Substitutions in a nanobody against a Hymenobacter receiver domain

The target is the receiver domain of a Hymenobacter response regulator protein, and the binder is a nanobody, numbered sequentially along its chain.

Target sequence: MKKVLLIVDDEPAMRLILEHYFGTDYQVVTKANGPEAVQWLESGNCPAAIVADYSMPVMNGARFIQRIRADKVCHSVPLIILSGKDSSSTRIECLKMGADDYQIKPFSPEELALRLQNLLNRVRA

Starting nanobody: EVQLQESGGGLVQAGGSLRLSCAASGSSIKGMMAGWYRQAPGKQREVVAVITSGLETAYVDSVKGRFTISRDNAKNTVYLQMNSLKPEDTAVYYCNVIDFRRGGRQEWGKGTLVTVSS

Structure prediction before any mutation:
Amino acid sequence: MKKVLLIVDDEPAMRLILEHYFGTDYQVVTKANGPEAVQWLESGNCPAAIVADYSMPVMNGARFIQRIRADKVCHSVPLIILSGKDSSSTRIECLKMGADDYQIKPFSPEELALRLQNLLNRVRA
Amino acid sequence: EVQLQESGGGLVQAGGSLRLSCAASGSSIKGMMAGWYRQAPGKQREVVAVITSGLETAYVDSVKGRFTISRDNAKNTVYLQMNSLKPEDTAVYYCNVIDFRRGGRQEWGKGTLVTVSS
Repeated sequence: MKKVLLIVDDEPAMRLILEHYFGTDYQVVTKANGPEAVQWLESGNCPAAIVADYSMPVMNGARFIQRIRADKVCHSVPLIILSGKDSSSTRIECLKMGADDYQIKPFSPEELALRLQNLLNRVRA
Repeated sequence: EVQLQESGGGLVQAGGSLRLSCAASGSSIKGMMAGWYRQAPGKQREVVAVITSGLETAYVDSVKGRFTISRDNAKNTVYLQMNSLKPEDTAVYYCNVIDFRRGGRQEWGKGTLVTVSS
């Protein structure tokens, strides 16, 4: 059975390409923003991992990380932030708030997949 | 600054083919993600196909197997080959590029009309 990967990105083109990259190995769920992702979690869903864009309207990546880490059930889910910002301060903020990794766009899909697999391997215990 | 100009739209019968071109000027789009979107009458604009700077492609389900996106960086141009066209493919087609090095700044063409008659 494929593990569930939640992808949160407000750009339809990005959701489409990430579904393509990961659809062979994961059951991919996409959401266009943080509130929709949170609603999906609140409906009783918990993904094996999350890949989320930083620059989202309504609930930016930092606010999204906070919400996930406060979740009663899913607070430990591996979480990678994707960003077009190559900024030390933004990266540090995301990591301090509990993101497990921070990846700059454009990204290597092979590298992202390996980073995700490494995070998933660490939660098996 | 990148400026995009689509061409190749027109009227075609169902089952026919069209090839759309998107010529970029001003700057190279080589490092950018490119895509085609469409907007049917009374509907929101939707993504159709995307191609990365690394030439990976993805398509919405309704066009898989019928449409092919490609790019020629030497000509600074993005293409959409549309085969086996259906009346539901009727829309204004827009070319788009996204520059992630500039915070995801997007540039759009003005669109080209594709009409598929039954």

The starting design lays CDR2 and neighboring framework residues against the target helix bearing Pro12, Ala13, Leu16, Ile17 and His20. Its Tyr37 and Gln106 hydrogen-bond to target Glu11, in the preceding loop, while CDR3 reaches target Met14 and Lys105. All structures and binding outcomes here come from computation, not experiment. Every substitution is in the nanobody and is made on the current lead, the best design so far, which initially is the starting design.

1. Q: Ala34 in CDR1 has no steady target contact, and Gln106 in CDR3 hydrogen-bonds to target Glu11. What follows from Ala34→Ser with Gln106→Glu? A: Predicted binding is reduced. Ser34 stays out of contact, and Glu106 loses the hydrogen bond, only grazing target Pro109. Repulsion from the acidic Glu11 is plausible, though the substitutions are not separated.

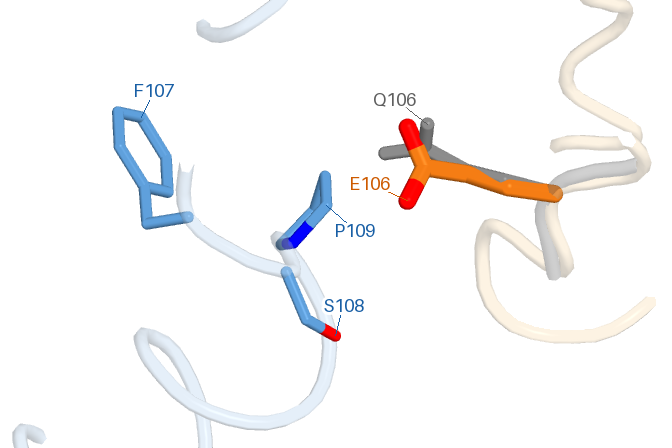
Gln106→Glu near target Phe107, Ser108 and Pro109, with the old side chain superimposed in gray, the new one in orange and target residues in blue. Each close-up shows one of several predicted models, with close polar atoms joined by dashes; the text follows the consensus of the predictions, so the two can differ.

2. Q: In CDR2, Val50 rests on target Ala13, Leu16 and Ile17, and Ala58 on Leu16, Ile17 and His20. How does Val50→Trp with Ala58→Phe fare? A: The pair is computed to be unfavorable. The nanobody docks differently, with Trp50 on target Asn33 and Pro35, and Phe58 on target Pro35, Val38, Val58 and Met59. Two large rings probably cannot fit against the original helix.

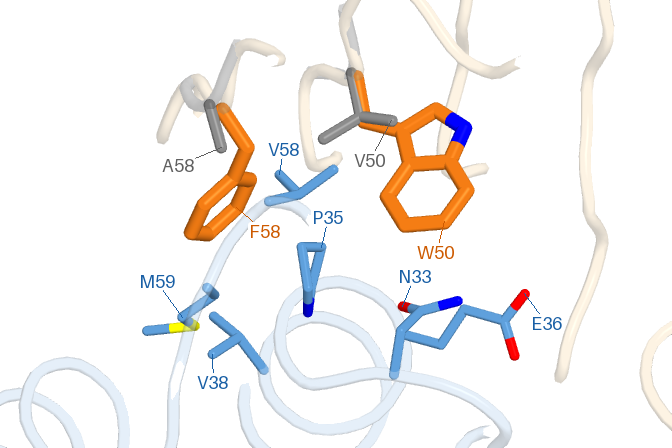
Val50→Trp and Ala58→Phe with target Asn33, Pro35, Val38, Val58 and Met59.

3. Q: Phe100 in CDR3 lies against target Met14 and Lys105. What does Phe100→Pro do? A: Predicted binding is greatly reduced, and no reliable pose emerges. Proline removes the aromatic surface and constrains the backbone, either of which could unsettle the loop.

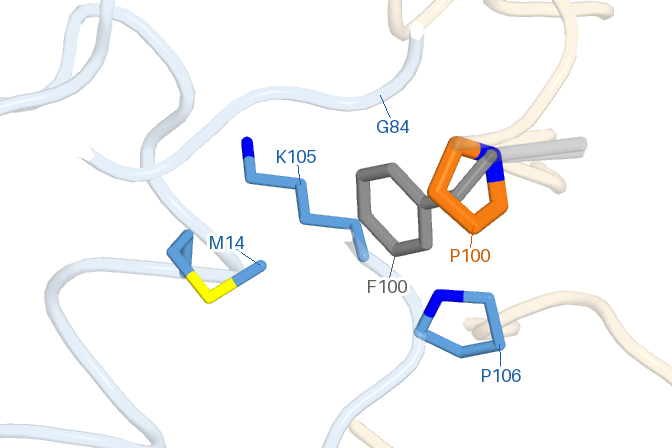
Phe100→Pro with target Met14, Gly84, Lys105 and Pro106.

4. Q: What happens with Val50→Tyr alone, at the contact with target Ala13, Leu16 and Ile17? A: It is predicted to impair binding severely. The nanobody cannot be placed with confidence, suggesting that tyrosine is too bulky for this close approach to the helix.

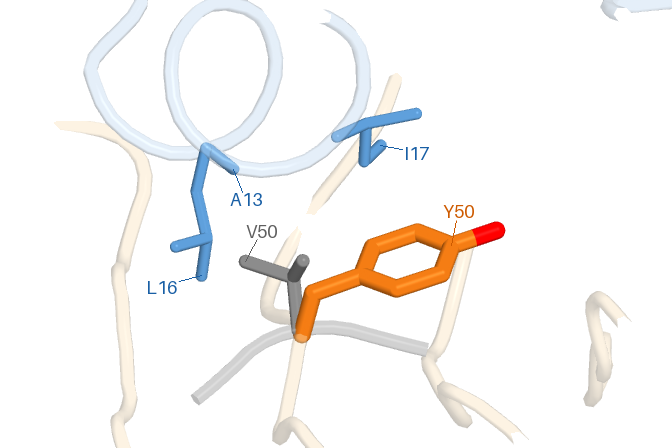
Val50→Tyr with target Ala13, Leu16 and Ile17.

5. Q: Beside Val50's helix contact, Glu56 grazes target Ile17, Tyr21 and Pro109, Thr57 makes a backbone hydrogen bond with target His20, and Ile98 touches target Glu11. What about Val50→Ile, Glu56→His, Thr57→Arg and Ile98→Val? A: The combination is computed to be strongly unfavorable. With no dependable pose, there are no contacts to show which substitution is responsible.

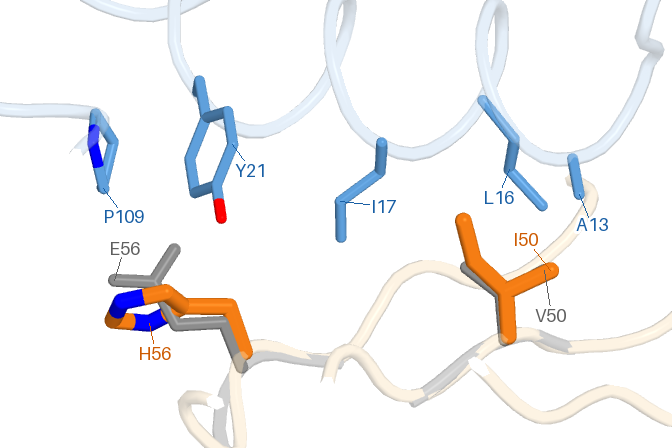
Val50→Ile and Glu56→His, superimposed on the earlier pose, with target Ala13, Leu16, Ile17, Tyr21 and Pro109.

6. Q: Phe100 contacts target Met14 and Lys105, while Gly103 has no steady partner. How does Phe100→Ile with Gly103→Tyr compare? A: Predicted binding is reduced. The pose shifts, taking Ile100 to target His20, while Tyr103 touches target Glu110 and forms a backbone hydrogen bond with Tyr21. These gains apparently fail to replace CDR3's original seat.

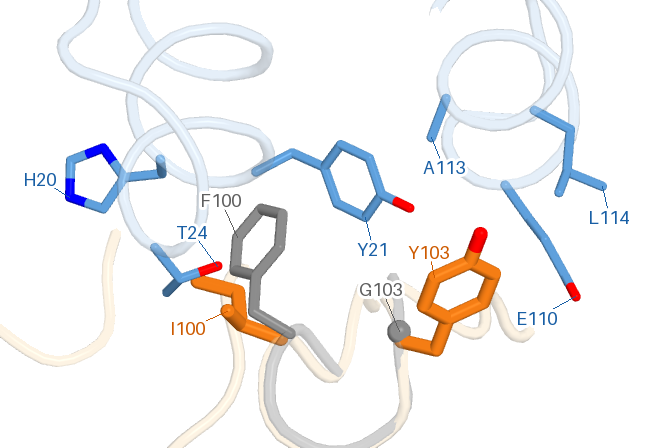
Phe100→Ile and Gly103→Tyr with target His20, Tyr21 and Glu110.

7. Q: What if Phe100→Ile, at that same Met14 and Lys105 contact, comes with Glu56→Gly, at the edge of target Ile17, Tyr21 and Pro109? A: This variant is predicted to impair binding. Ile100 moves to target His20 and Tyr21, and Gly56 only brushes target Leu16. The repeated shift suggests that β-branched isoleucine suits position 100 poorly, although it is never tested alone.

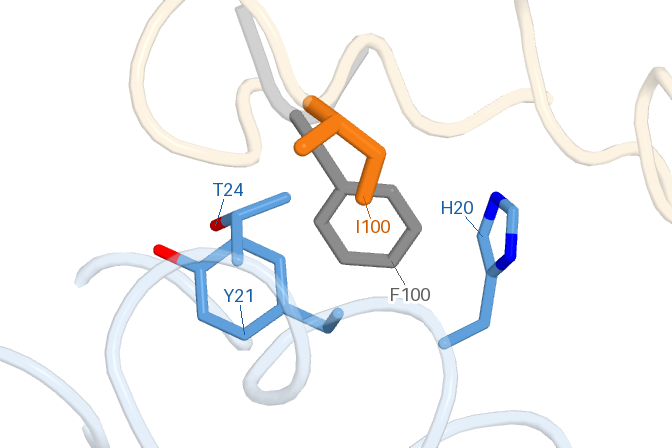
Phe100→Ile with target His20, Tyr21 and Thr24.

8. Q: Ala58 meets the target helix, Phe100 meets Met14 and Lys105, Gly103 is free, and Gln106 bonds to target Glu11. What comes of Ala58→Val, Phe100→Leu, Gly103→Lys and Gln106→Tyr? A: Predicted binding is essentially unchanged, and the starting design remains the current lead. In a shifted pose, Val58 keeps alanine's partners, Leu100 touches target Met14 and Pro106, and Lys103 forms a salt bridge with target Asp10. Tyr106 has no steady contact, so gains and losses may cancel.

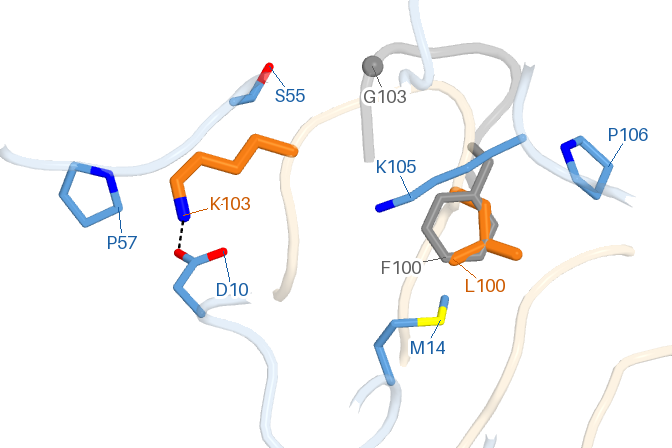
Phe100→Leu and Gly103→Lys with target Asp10, Met14, Lys105 and Pro106.

9. Q: Val50 covers target Ala13, Leu16 and Ile17, and Gln106 bonds to target Glu11. How does Val50→Tyr fare alongside Gln106→Arg? A: The pair is computed to be unfavorable. The pose shifts and Tyr50 retains only Ile17, while Arg106 touches target Ser108 and hydrogen-bonds to the Phe107 backbone. Arginine may soften the penalty seen in variant 4 without making room for the ring.

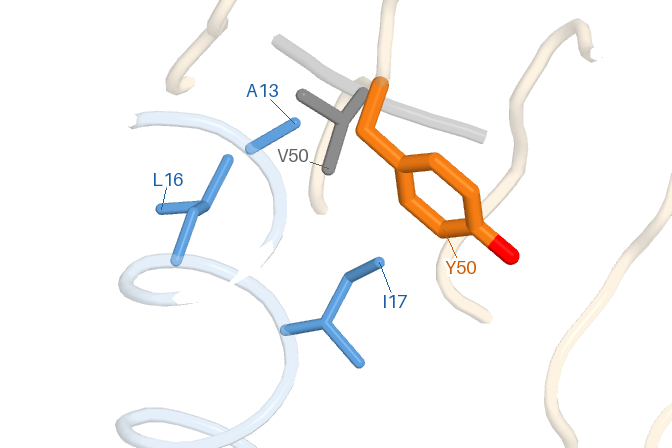
Val50→Tyr beside target Ala13, Leu16 and Ile17.

10. Q: Thr52 in CDR2 touches target Ile17. What is the effect of Thr52→Tyr? A: Predicted binding is improved, and this variant becomes the current lead. With a shift in pose, Tyr52 keeps Ile17, adds target Pro106, Phe107 and Pro109, and hydrogen-bonds to the Phe107 backbone. The ring appears to span a nonpolar stretch between helix and loop that threonine is too short to cover.

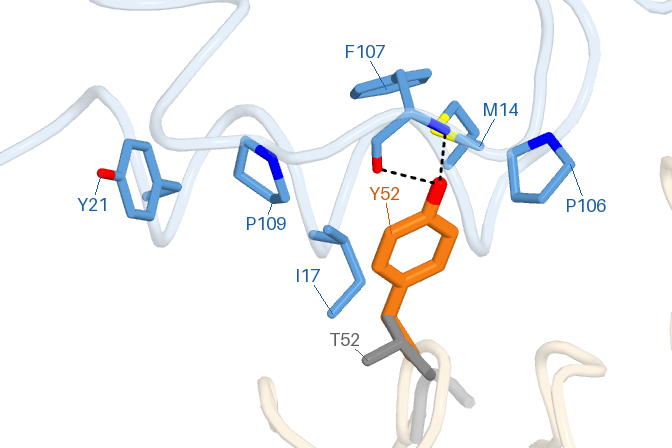
Thr52→Tyr with target Ile17, Pro106, Phe107 and Pro109.

11. Q: Met33 in CDR1 now rests on target Ala13 and Met14. What does Met33→Pro do? A: It is predicted to impair binding. Pro33 makes no steady target contact, probably because it lacks the reach, and it may also strain the backbone.

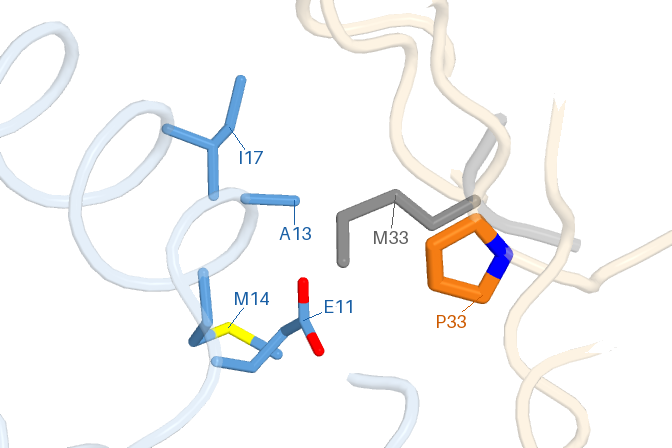
Met33→Pro with target Glu11, Ala13, Met14 and Ile17.

12. Q: Met33 touches target Ala13 and Met14, and Phe100 touches target Met14, Lys105 and Pro106. What about Met33→Leu with Phe100→His? A: The pair is computed to be favorable and is carried forward. Leu33 preserves methionine's contacts, while His100 lies against Lys105 and hydrogen-bonds to target Glu11, which loses its bonds to nanobody Tyr37 and Gln106. A polar ring may suit these charged neighbors, though both substitutions could contribute.

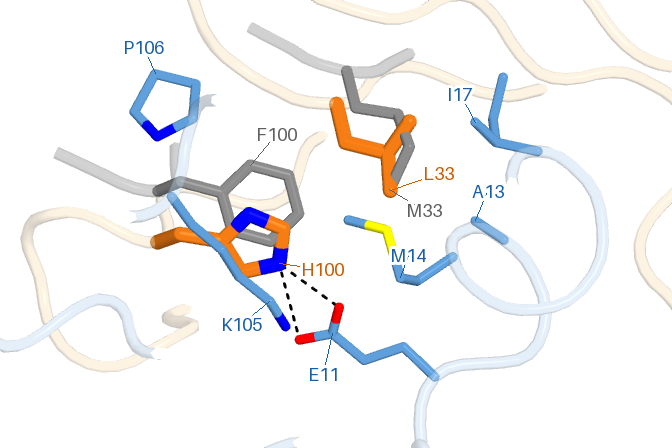
Met33→Leu and Phe100→His with target Glu11, Ala13, Met14 and Lys105.

13. Q: Gly31 grazes target Pro106, Ser53 grazes Pro106 and Phe107, Glu56 touches Pro109, and Ile98 touches Glu11. What follows from Gly31→Asp, Ser53→Lys, Glu56→Pro and Ile98→Asn? A: Predicted binding is improved, and all four enter the current lead. Pro56 settles on target His20 and Tyr21, and Asn98 hydrogen-bonds to Glu11, whereas Asp31 stays marginal and Lys53 has no steady partner. Proline against aromatic rings and an amide beside a carboxylate are plausible gains, but neither is isolated.

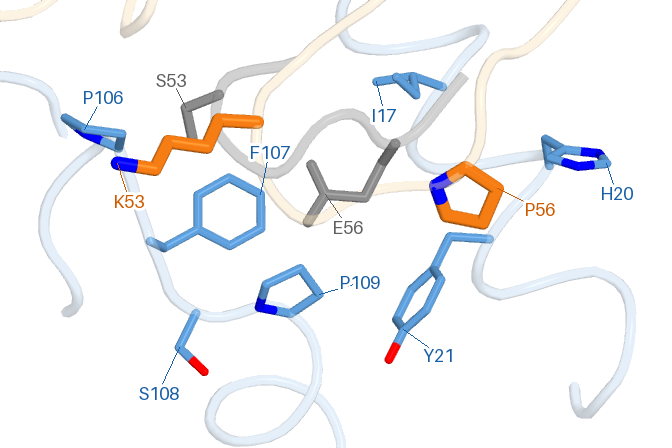
Glu56→Pro and Ser53→Lys with target His20, Tyr21, Pro106, Phe107 and Pro109.

14. Q: Val50 contacts target Ala13 and Ile17, and Ala58 contacts Leu16, Ile17 and His20, while Ile51 and Tyr59 only skim that helix. How do Val50→Pro, Ile51→Val, Ala58→Phe and Tyr59→Arg fare? A: They are predicted to impair binding greatly. Pro50 still meets the helix, Val51 stays marginal, Phe58 loses Leu16, and Arg59 has no steady contact. These modest changes do not explain so large a drop; backbone strain or crowding may contribute.

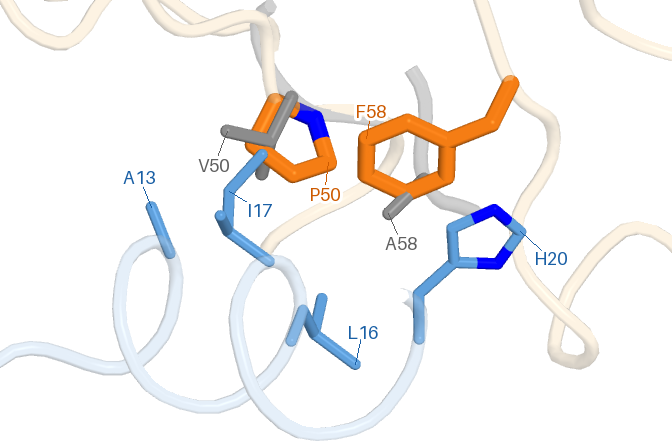
Val50→Pro and Ala58→Phe with target Ala13, Leu16, Ile17 and His20.

15. Q: Leu33 lies against target Glu11, Ala13 and Met14. What does the reversal Leu33→Met do? A: Predicted binding is about unchanged, and the current lead keeps leucine. Methionine reaches the same residues, so either side chain seems adequate. This points indirectly to His100 as the source of the gain in variant 12.

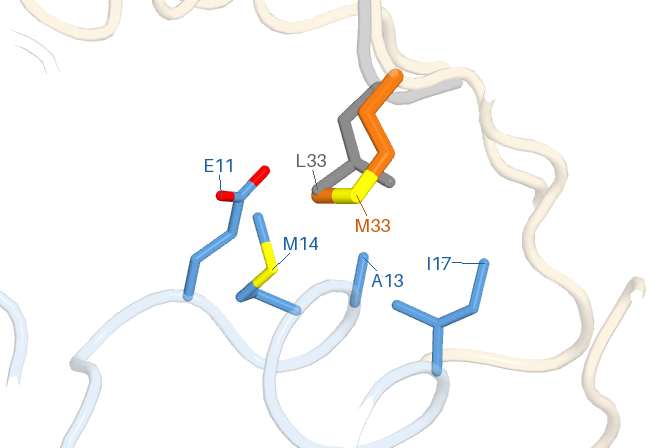
Leu33→Met with target Glu11, Ala13, Met14 and Ile17.

16. Q: Tyr52 now contacts target Met14 and Pro106; Leu55 covers Ile17, Tyr21, Phe107 and Pro109; Pro56 meets His20 and Tyr21; and His100 engages Glu11 and Lys105. What comes of Tyr52→Thr, Leu55→Gly, Pro56→Arg and His100→Phe? A: The set is computed to be strongly unfavorable. In a different pose, Thr52 touches target Leu16, Gly55 loses contact, Arg56 forms a salt bridge with target Glu19, and Phe100 moves to target His20. That bridge apparently cannot offset the loss of so much nonpolar packing.

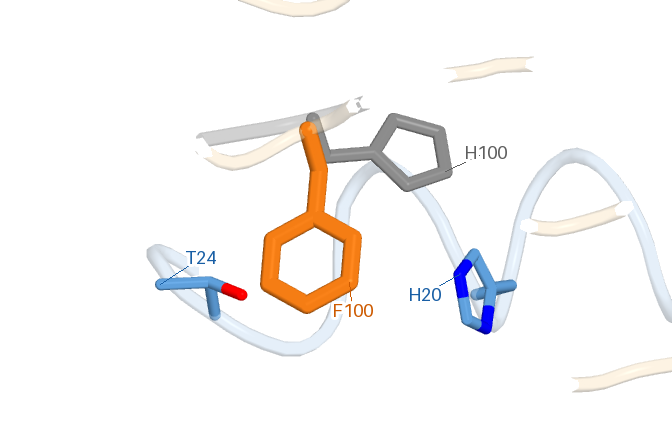
His100→Phe with target His20 and Thr24.

17. Q: What about only Tyr52→Thr, at target Met14 and Pro106, and His100→Phe, at target Glu11 and Lys105? A: Predicted binding is sharply reduced. Thr52 merely brushes target Ile17, and Phe100 returns to Met14 and Lys105 with no bond to Glu11. The two lead residues evidently matter as a pair, though their shares are unresolved.

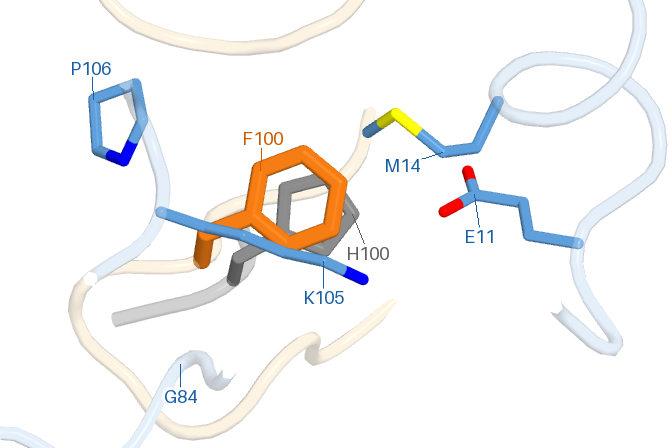
His100→Phe with target Glu11, Met14, Lys105 and Pro106.

18. Q: Leu33 contacts target Glu11, Ala13 and Met14, Leu55 and Pro56 flank target Tyr21, and Arg101 touches target Pro106. How do Leu33→Ser, Leu55→Pro, Pro56→Ile and Arg101→Tyr compare? A: They are predicted to impair binding severely. Ser33 only grazes Glu11, Pro55 loses contact, Ile56 moves to target Ile17 and Pro109, and Tyr101 keeps Pro106. His100 also loses its bond to Glu11. Removing both leucines is a likely cause, but no substitution is isolated.

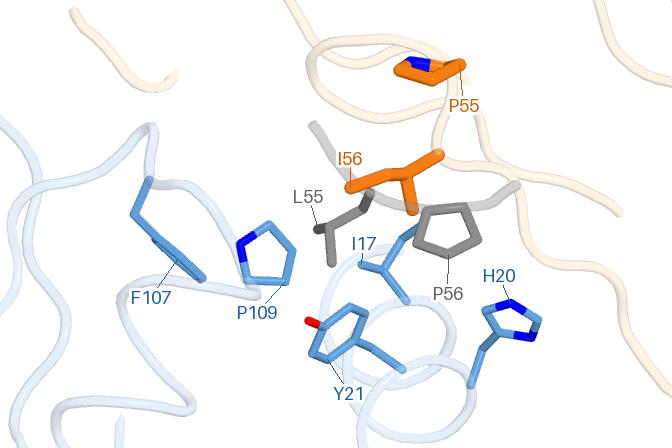
Leu55→Pro and Pro56→Ile with target Ile17, His20, Tyr21, Phe107 and Pro109.

The best design is variant 13, which carries Gly31→Asp, Met33→Leu, Thr52→Tyr, Ser53→Lys, Glu56→Pro, Ile98→Asn and Phe100→His. Its predicted binding is greatly improved over the start, and its interface is modelled with confidence.

Final nanobody: EVQLQESGGGLVQAGGSLRLSCAASGSSIKDMLAGWYRQAPGKQREVVAVIYKGLPTAYVDSVKGRFTISRDNAKNTVYLQMNSLKPEDTAVYYCNVNDHRRGGRQEWGKGTLVTVSS

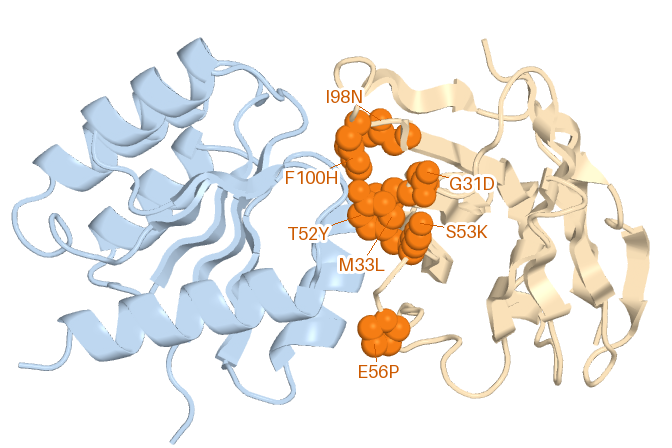
The final complex, with the target pale blue, the nanobody pale orange and side chains that differ from the start as orange spheres.

Against the target helix at Ala13, Leu16 and Ile17, the predictions favor compact nonpolar residues: the nanobody's Val47, Val50 and Ala58, with leucine or methionine at 33. Framework Tyr37 adds packing on target Pro12 and a hydrogen bond to the Ala13 backbone. There is room for an aromatic ring at 52, where tyrosine reaches target Met14 and Pro106, the only gain traced to a single substitution. Nanobody Leu55 and Pro56 cover the patch around target Tyr21. For target Glu11, the favored designs supply hydrogen-bond donors, Asn98 and His100.

The predictions disfavor aromatic bulk at nanobody position 50 and proline at 33 or 100. On evidence from combined substitutions only, they also argue against phenylalanine at 58, isoleucine at 100, glutamate at 106 and replacing Leu55 with glycine or proline.